The target is steroid delta-isomerase from Propionibacteriales.

Target sequence: MPTRDQVEATVRQYVDAVGRQDLDATVALFAELARQEDPVGTPPNVGREAIRAFFTRANGVPFTTTLTGPLLVTGDHAAVHFTIEVDTGRAEPMVVRVIDLIRVDEDGLIADLRAVVDAG

Starting binder sequence: NKVLERAEKIKENLEEMTWEEFRKELDEIVDLAEKLIENVDEDEEEEKEELEEYVGYFFFLYIFSQTGNEEHFKSKFKKIVEDLKDQ

Predicted structure:
Amino acid sequence: MPTRDQVEATVRQYVDAVGRQDLDATVALFAELARQEDPVGTPPNVGREAIRAFFTRANGVPFTTTLTGPLLVTGDHAAVHFTIEVDTGRAEPMVVRVIDLIRVDEDGLIADLRAVVDAG
Amino acid sequence: NKVLERAEKIKENLEEMTWEEFRKELDEIVDLAEKLIENVDEDEEEEKEELEEYVGYFFFLYIFSQTGNEEHFKSKFKKIVEDLKDQ
Repeated sequence: MPTRDQVEATVRQYVDAVGRQDLDATVALFAELARQEDPVGTPPNVGREAIRAFFTRANGVPFTTTLTGPLLVTGDHAAVHFTIEVDTGRAEPMVVRVIDLIRVDEDGLIADLRAVVDAG
Repeated sequence: NKVLERAEKIKENLEEMTWEEFRKELDEIVDLAEKLIENVDEDEEEEKEELEEYVGYFFFLYIFSQTGNEEHFKSKFKKIVEDLKDQ
């Protein structure tokens, strides 16, 4: 069982790495066979290769992340609230509100991520 | 540009497309752009970056279309296509 401090640290590192669009840092936070359902209702990305492909696509355009609510932790699970603001150049920005439900494993890596997303 | 030509064709038919058809076309546009990236010469950095940008825009529209209003995402699609054509 990961500690509360490990869970919180991993989740904060995740949001920070995603916001910096640091592909290697982001993927490194996932367990080797992690499952990412992002957003919920889509086929999950399973394993680091699929997760890397997801973030490679997303990192094609500039965006920023901003924490917008409390980071909640229960056992090995966390819920984190943040917004993504996608810079579309001359178009109006796309603003997405996100809550990620994340499970952290014994090694402090993300084993399961499910994103609830409201894009407008 | 093959990606923008495909996107423009989708835009022209948007009013007659079902939601399912629109989301399928977004997925296919991302796939097209990714295939083109695979064939870009390494010294064609500007072309590669342009295609990666197209992947990003249409991928975000695709994944977030699961969560939102049909008219909202079709409107965003049209605006993005128009803005990309102006570049």

Every structure and binding outcome here comes from computation rather than experiment.

## Candidate 1: position 61

Versus the starting design, our first template, changing binder leucine 61 to arginine gives worse predicted binding. On helix 3, leucine only grazes target Met94, whereas arginine rests against it. Other contacts shift too, but the likely cost is placing a charge beside a hydrophobic side chain. Leucine stays.

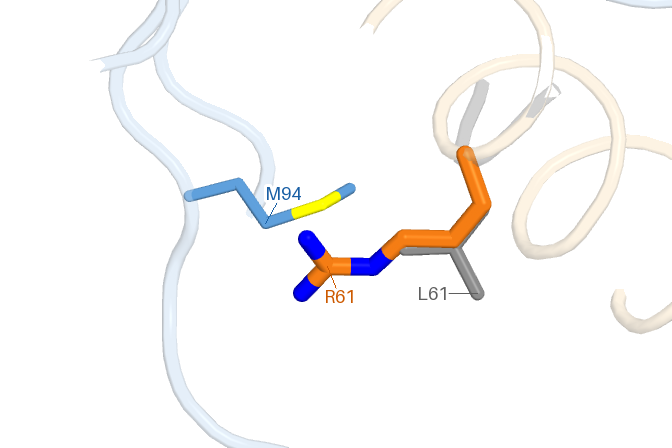
Leucine 61 to arginine beside target Met94, with the old side chain gray, the new one orange and the target blue. Each close-up shows one of several predicted models, with close polar atoms joined by dashes; a bond that most other predictions lack is treated as absent in the text.

## Candidate 2: positions 53, 61 and 64

Changing glutamate 53 to lysine, leucine 61 to glycine and phenylalanine 64 to leucine leaves predicted binding about the same. Position 53 still skims target Gly60 and Val61, glycine gives up the touch on target Met94, and Leu64 no longer reaches target Val117. A neutral total can hide opposing effects. The template stands.

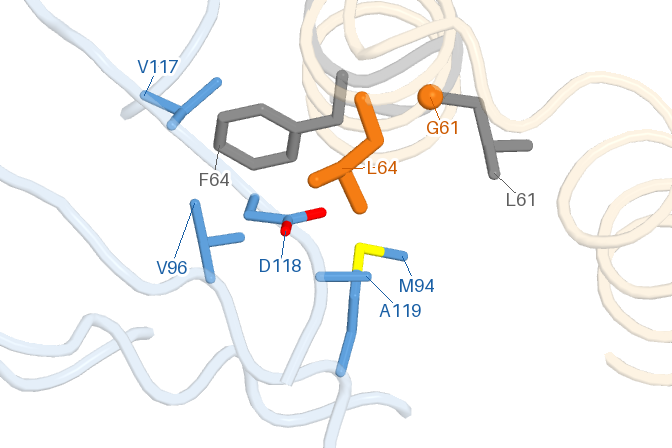
Phenylalanine 64 to leucine and leucine 61 to glycine, near target Met94, Val96, Val117 and Ala119.

## Candidate 3: positions 34, 55 and 86

Glutamate 34 to arginine, valine 55 to histidine and aspartate 86 to histidine produce far weaker predicted binding. In the template, binder Glu34 forms a salt bridge with target Arg57, Val55 leans on that same arginine, and Asp86 hydrogen-bonds through its backbone to target Arg90. The candidate cannot be placed reliably, so charge repulsion at Arg57 is only a suspicion. All three changes are dropped.

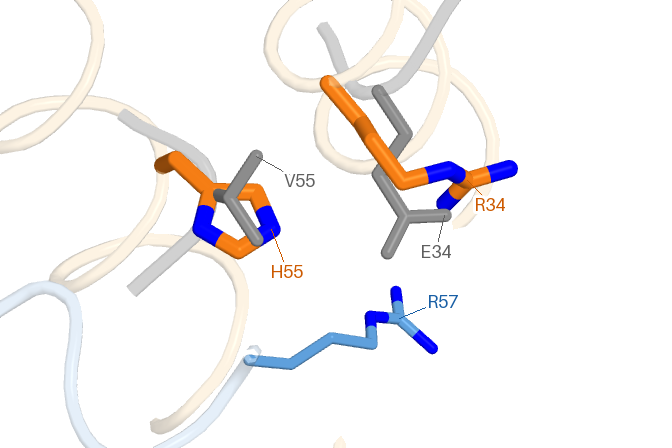
Valine 55 to histidine and glutamate 34 to arginine, with target Arg57.

## Candidate 4: position 64

In terms of predicted binding, phenylalanine 64 to leucine is an improvement over the template. Leucine loses target Val117 but keeps Met94, Val96 and Ala119, while binder Phe60 newly reaches target Ile84 and Val96. The smaller side chain may let its neighbor settle onto these hydrophobic strands. In candidate 2, the accompanying changes apparently canceled this benefit. This becomes the template.

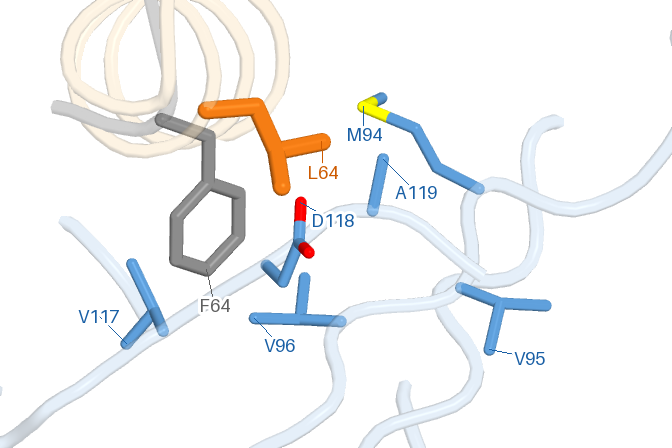
Phenylalanine 64 to leucine, beside target Met94, Val96, Val117 and Ala119.

## Candidate 5: positions 76, 79 and 83

The variant with lysine 76 to methionine, lysine 79 to isoleucine and aspartate 83 to tyrosine is predicted to be the stronger binder. On helix 4, Met76 turns a glancing contact with target Met94 into a firm one, Ile79 trades target Ala91 for Arg90, and Tyr83 covers target Thr88 and Gly89. Replacing charges with larger nonpolar surfaces plausibly outweighs the lost salt bridge between binder Asp86 and target Arg90. The credit is shared, and all three enter the template.

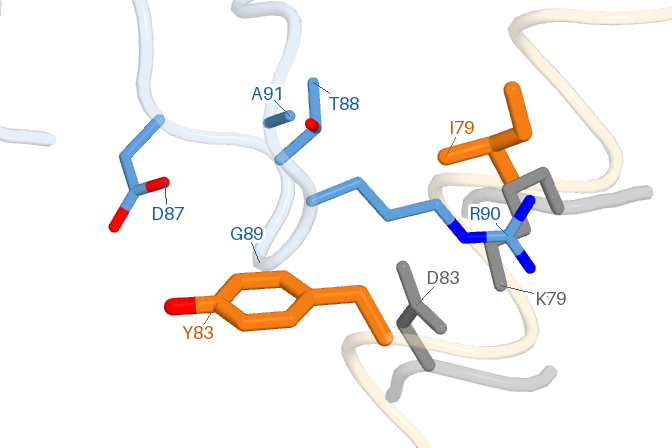
Aspartate 83 to tyrosine and lysine 79 to isoleucine, along the target loop from Asp87 to Ala91.

## Candidate 6: positions 59 and 66

Phenylalanine 59 to isoleucine with glutamine 66 to aspartate signals a large predicted affinity loss. Binder Phe59 had lain against target Phe54, Arg57 and Ala58, and Gln66 against target Pro39 and Thr42. Both replacements are shorter and may fall short of those surfaces, but no dependable pose emerges to check this. Neither is kept.

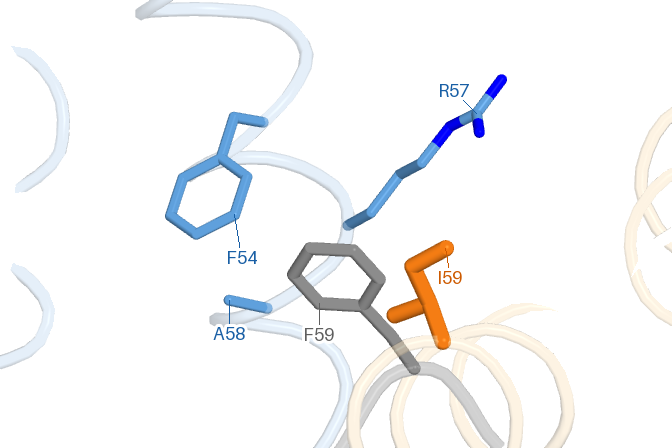
Phenylalanine 59 to isoleucine, with target Phe54, Arg57 and Ala58.

## Candidate 7: positions 56 and 59

Versus the template, glycine 56 to alanine with phenylalanine 59 to tyrosine is predicted to bind far worse. Alanine meets target Gly60, but tyrosine keeps only target Arg57, losing Phe54 and Ala58. Binder Phe60 also leaves target Ala58. Either the added methyl or the added hydroxyl could be prying helix 3 away from the target's helix. The template is unchanged.

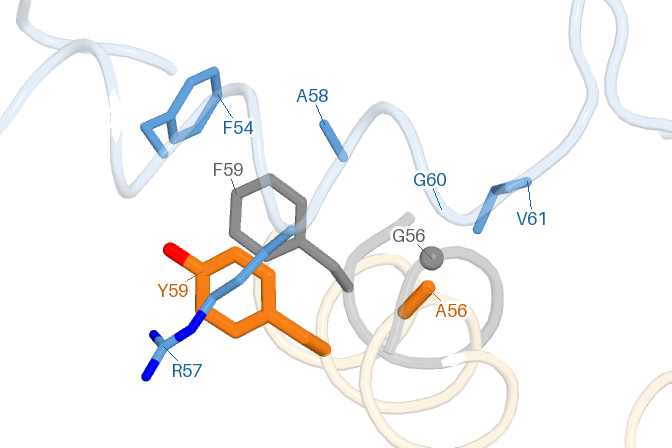
Phenylalanine 59 to tyrosine and glycine 56 to alanine, near target Phe54, Arg57, Ala58 and Gly60.

## Candidate 8: positions 34 and 76

Changing glutamate 34 to arginine and methionine 76 to phenylalanine makes the modelled binding far worse. Binder Phe76 touches target Met94 as methionine did, but the salt bridge to target Arg57 gives way to two positive charges close together. Repulsion is the likelier cause and fits candidate 3, although neither candidate isolates it. Both changes are discarded.

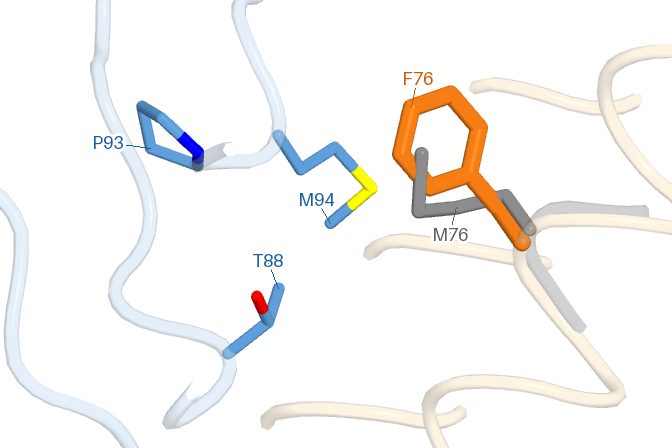
Methionine 76 to phenylalanine, near target Thr88, Pro93 and Met94.

## Candidate 9: positions 53 and 57

Glutamate 53 to arginine with tyrosine 57 to isoleucine produces tighter predicted binding. Where glutamate lay against target Val61, Arg53 makes a backbone-to-backbone hydrogen bond with target Gly60 and bonds to the backbone of target Thr88. Binder Ile57 keeps target Val61 and exchanges Val86 and a hydrogen bond to Asp87 for contact with Thr88. Binder Tyr83 also gains a hydrogen bond to the backbone of target Gly89. The pair seems to seat this loop better and joins the template.

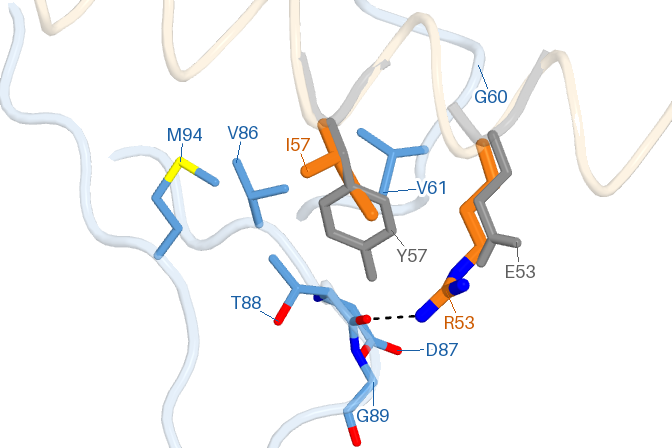
Tyrosine 57 to isoleucine and glutamate 53 to arginine, among target Gly60, Val61, Val86 and Thr88.

## Candidate 10: positions 53 and 69

For predicted binding, arginine 53 to glutamine with asparagine 69 to threonine is a step backward. Glutamine loses the hydrogen bonds to target Gly60 and Thr88, perhaps for lack of arginine's reach. Binder position 69 lies in a loop with no lasting target contact either way, so position 53 is the likelier cause. The template holds.

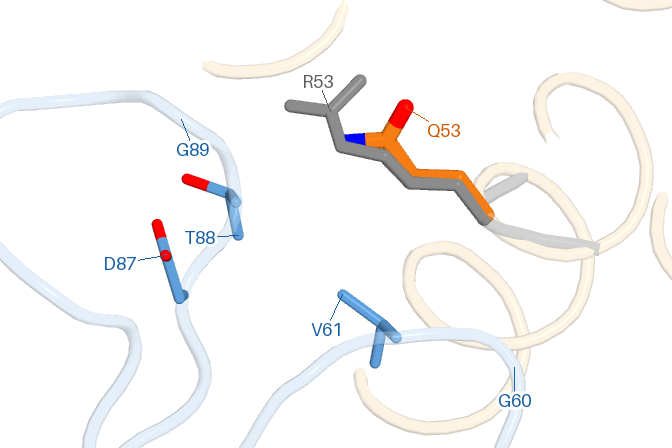
Arginine 53 to glutamine, near target Gly60, Val61 and Thr88.

## Candidate 11: positions 68 and 72

The variant with glycine 68 to methionine and histidine 72 to lysine is predicted to bind about as well as the template. Binder Met68 reaches from its loop to target Ala119, which His72 had brushed and Lys72 does not. Binder Thr67 adds a hydrogen bond to the backbone of target Val117. These peripheral contacts appear to count for little overall, and neither change is adopted.

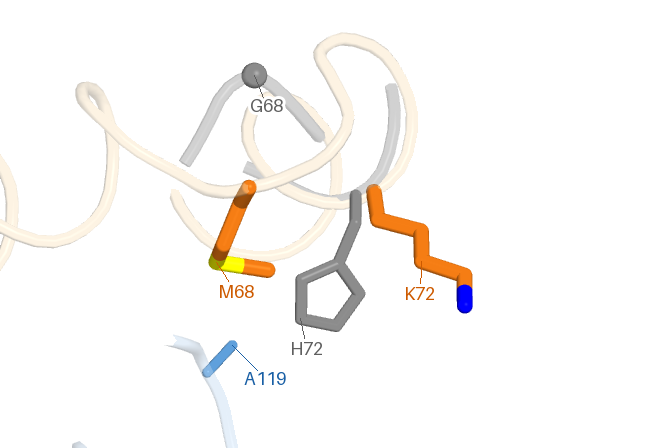
Glycine 68 to methionine and histidine 72 to lysine near target Ala119, with the old binder overlaid on the new pose.

## Candidate 12: positions 83 and 84

Tyrosine 83 to leucine with leucine 84 to histidine signals a large predicted drop in affinity. Binder Leu83 still touches target Arg90 but loses tyrosine's contact and hydrogen bond with target Gly89. His84 bonds to the backbone of target Thr88, which leucine only grazed, while binder Arg53 loses its own bond there. The new bond evidently does not repay those losses, and both changes are set aside.

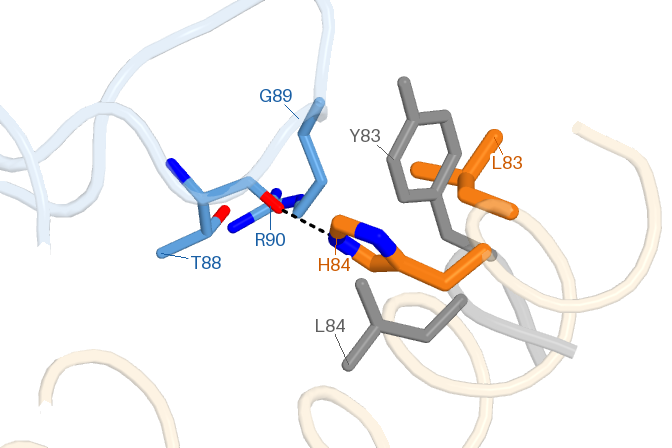
Tyrosine 83 to leucine and leucine 84 to histidine, beside target Thr88, Gly89 and Arg90.

## Candidate 13: position 60

Versus the template, phenylalanine 60 to leucine gives worse predicted binding. The binder's ring spans target Ala58, Val61, Phe63, Ile84, Val86, Met94 and Val96, whereas leucine reaches only Ala58 and Val86. The same substitution helped at position 64, but here it probably leaves a hydrophobic pocket underfilled. Phenylalanine stays.

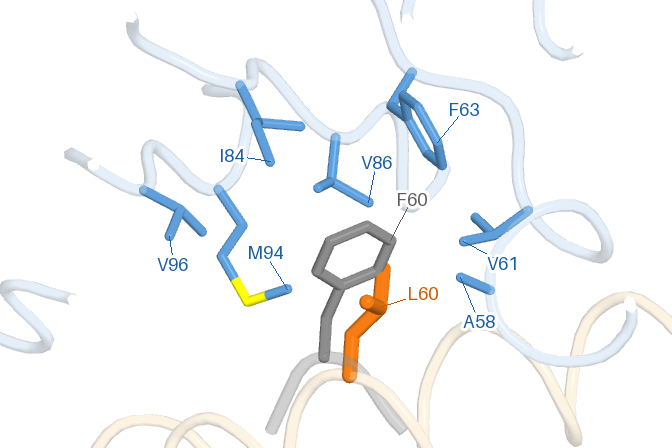
Phenylalanine 60 to leucine, among target Ala58, Val61, Phe63, Ile84, Val86, Met94 and Val96.

## Candidate 14: position 57

Returning isoleucine 57 to tyrosine makes the modelled binding worse. Tyrosine gives up target Thr88 and recovers Val86 and its backbone bond to Asp87. However, binder Arg53 loses its hydrogen bonds and Phe60 loses target Val96. The bulky ring seems to displace its neighbors, so isoleucine earns its place in this template.

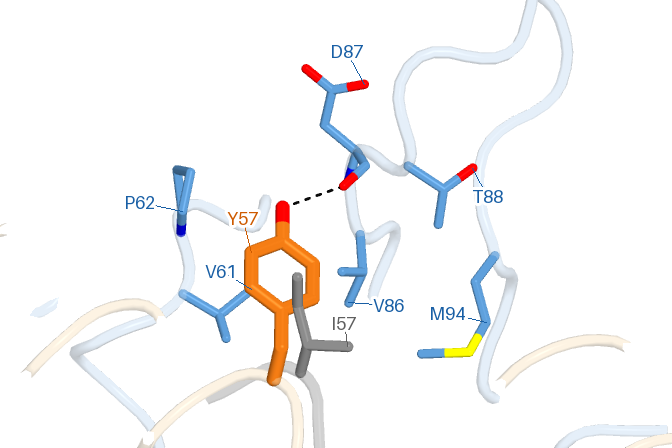
Isoleucine 57 to tyrosine, near target Val61, Val86, Asp87 and Thr88.

## Candidate 15: position 67

Threonine 67 to alanine leaves predicted binding essentially unaltered. Both binder side chains touch target Asp118, suggesting that threonine's hydroxyl and methyl add little. The template keeps threonine.

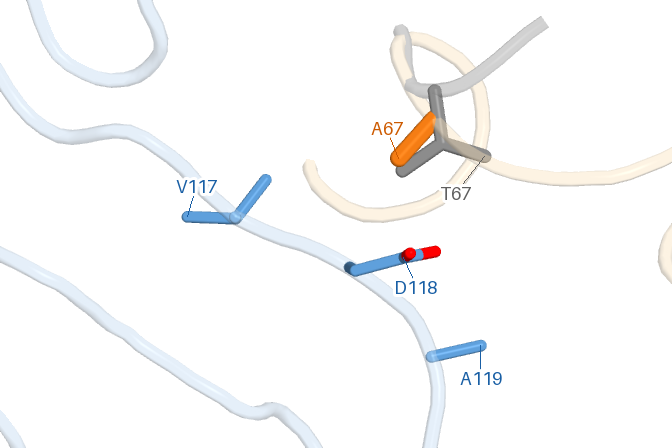
Threonine 67 to alanine, beside target Val117, Asp118 and Ala119.

## Candidate 16: positions 64 and 83

In predicted binding, leucine 64 to phenylalanine with tyrosine 83 to glutamate is a large step backward. Binder Phe64 regains target Val117, but Phe60 loses target Val96, reversing a gain from candidate 4. Glu83 forms a salt bridge with target Arg90 yet abandons Gly89. Both changes may contribute, and neither is kept.

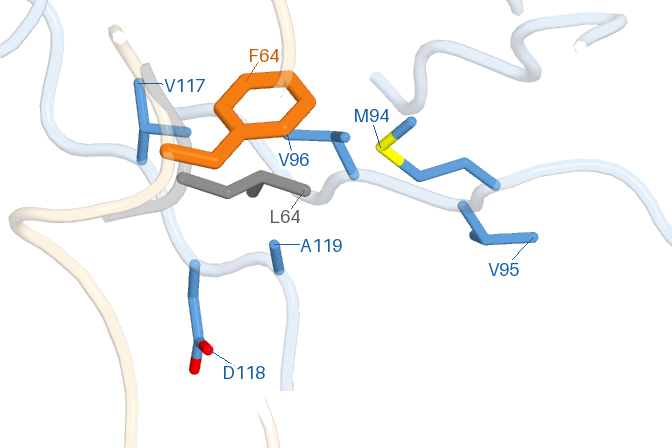
Leucine 64 to phenylalanine, beside target Met94, Val96, Val117 and Ala119.

## What the target wants

The best design is candidate 9, which includes the changes from candidates 4 and 5. It is predicted to bind far better than the start, with a confidently modelled interface.

Final binder sequence: NKVLERAEKIKENLEEMTWEEFRKELDEIVDLAEKLIENVDEDEEEEKEELERYVGIFFFLYILSQTGNEEHFKSMFKIIVEYLKDQ

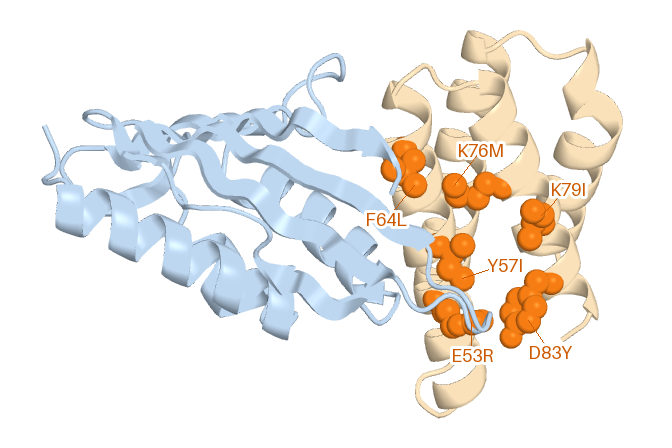
The final complex, with the target pale blue, the binder pale orange and side chains that differ from the start as orange spheres.

The predictions favor a hydrophobic face on binder helix 3. Phe60 fills the central pocket, flanked by the smaller Ile57 and Leu64, while Phe59 and Ile63 cover target Phe54 and Leu61 meets target Met94. Around this core, they favor acidic Glu34 opposite target Arg57, and Arg53 and Tyr83 hydrogen-bonding to the target backbone at Thr88 and Gly89. Nonpolar Met76 and Ile79 extend the contact to target Met94 and Arg90, though their separate worth is untested. Binder positions 67, 68 and 72 appear tolerant.

The predictions argue against shrinking binder Phe60, restoring aromatic rings at 57 or 64, or putting arginine at 61. With less certainty, because those changes came in groups, they also disfavor a positive charge at 34 and any replacement tried for Phe59 or Tyr83.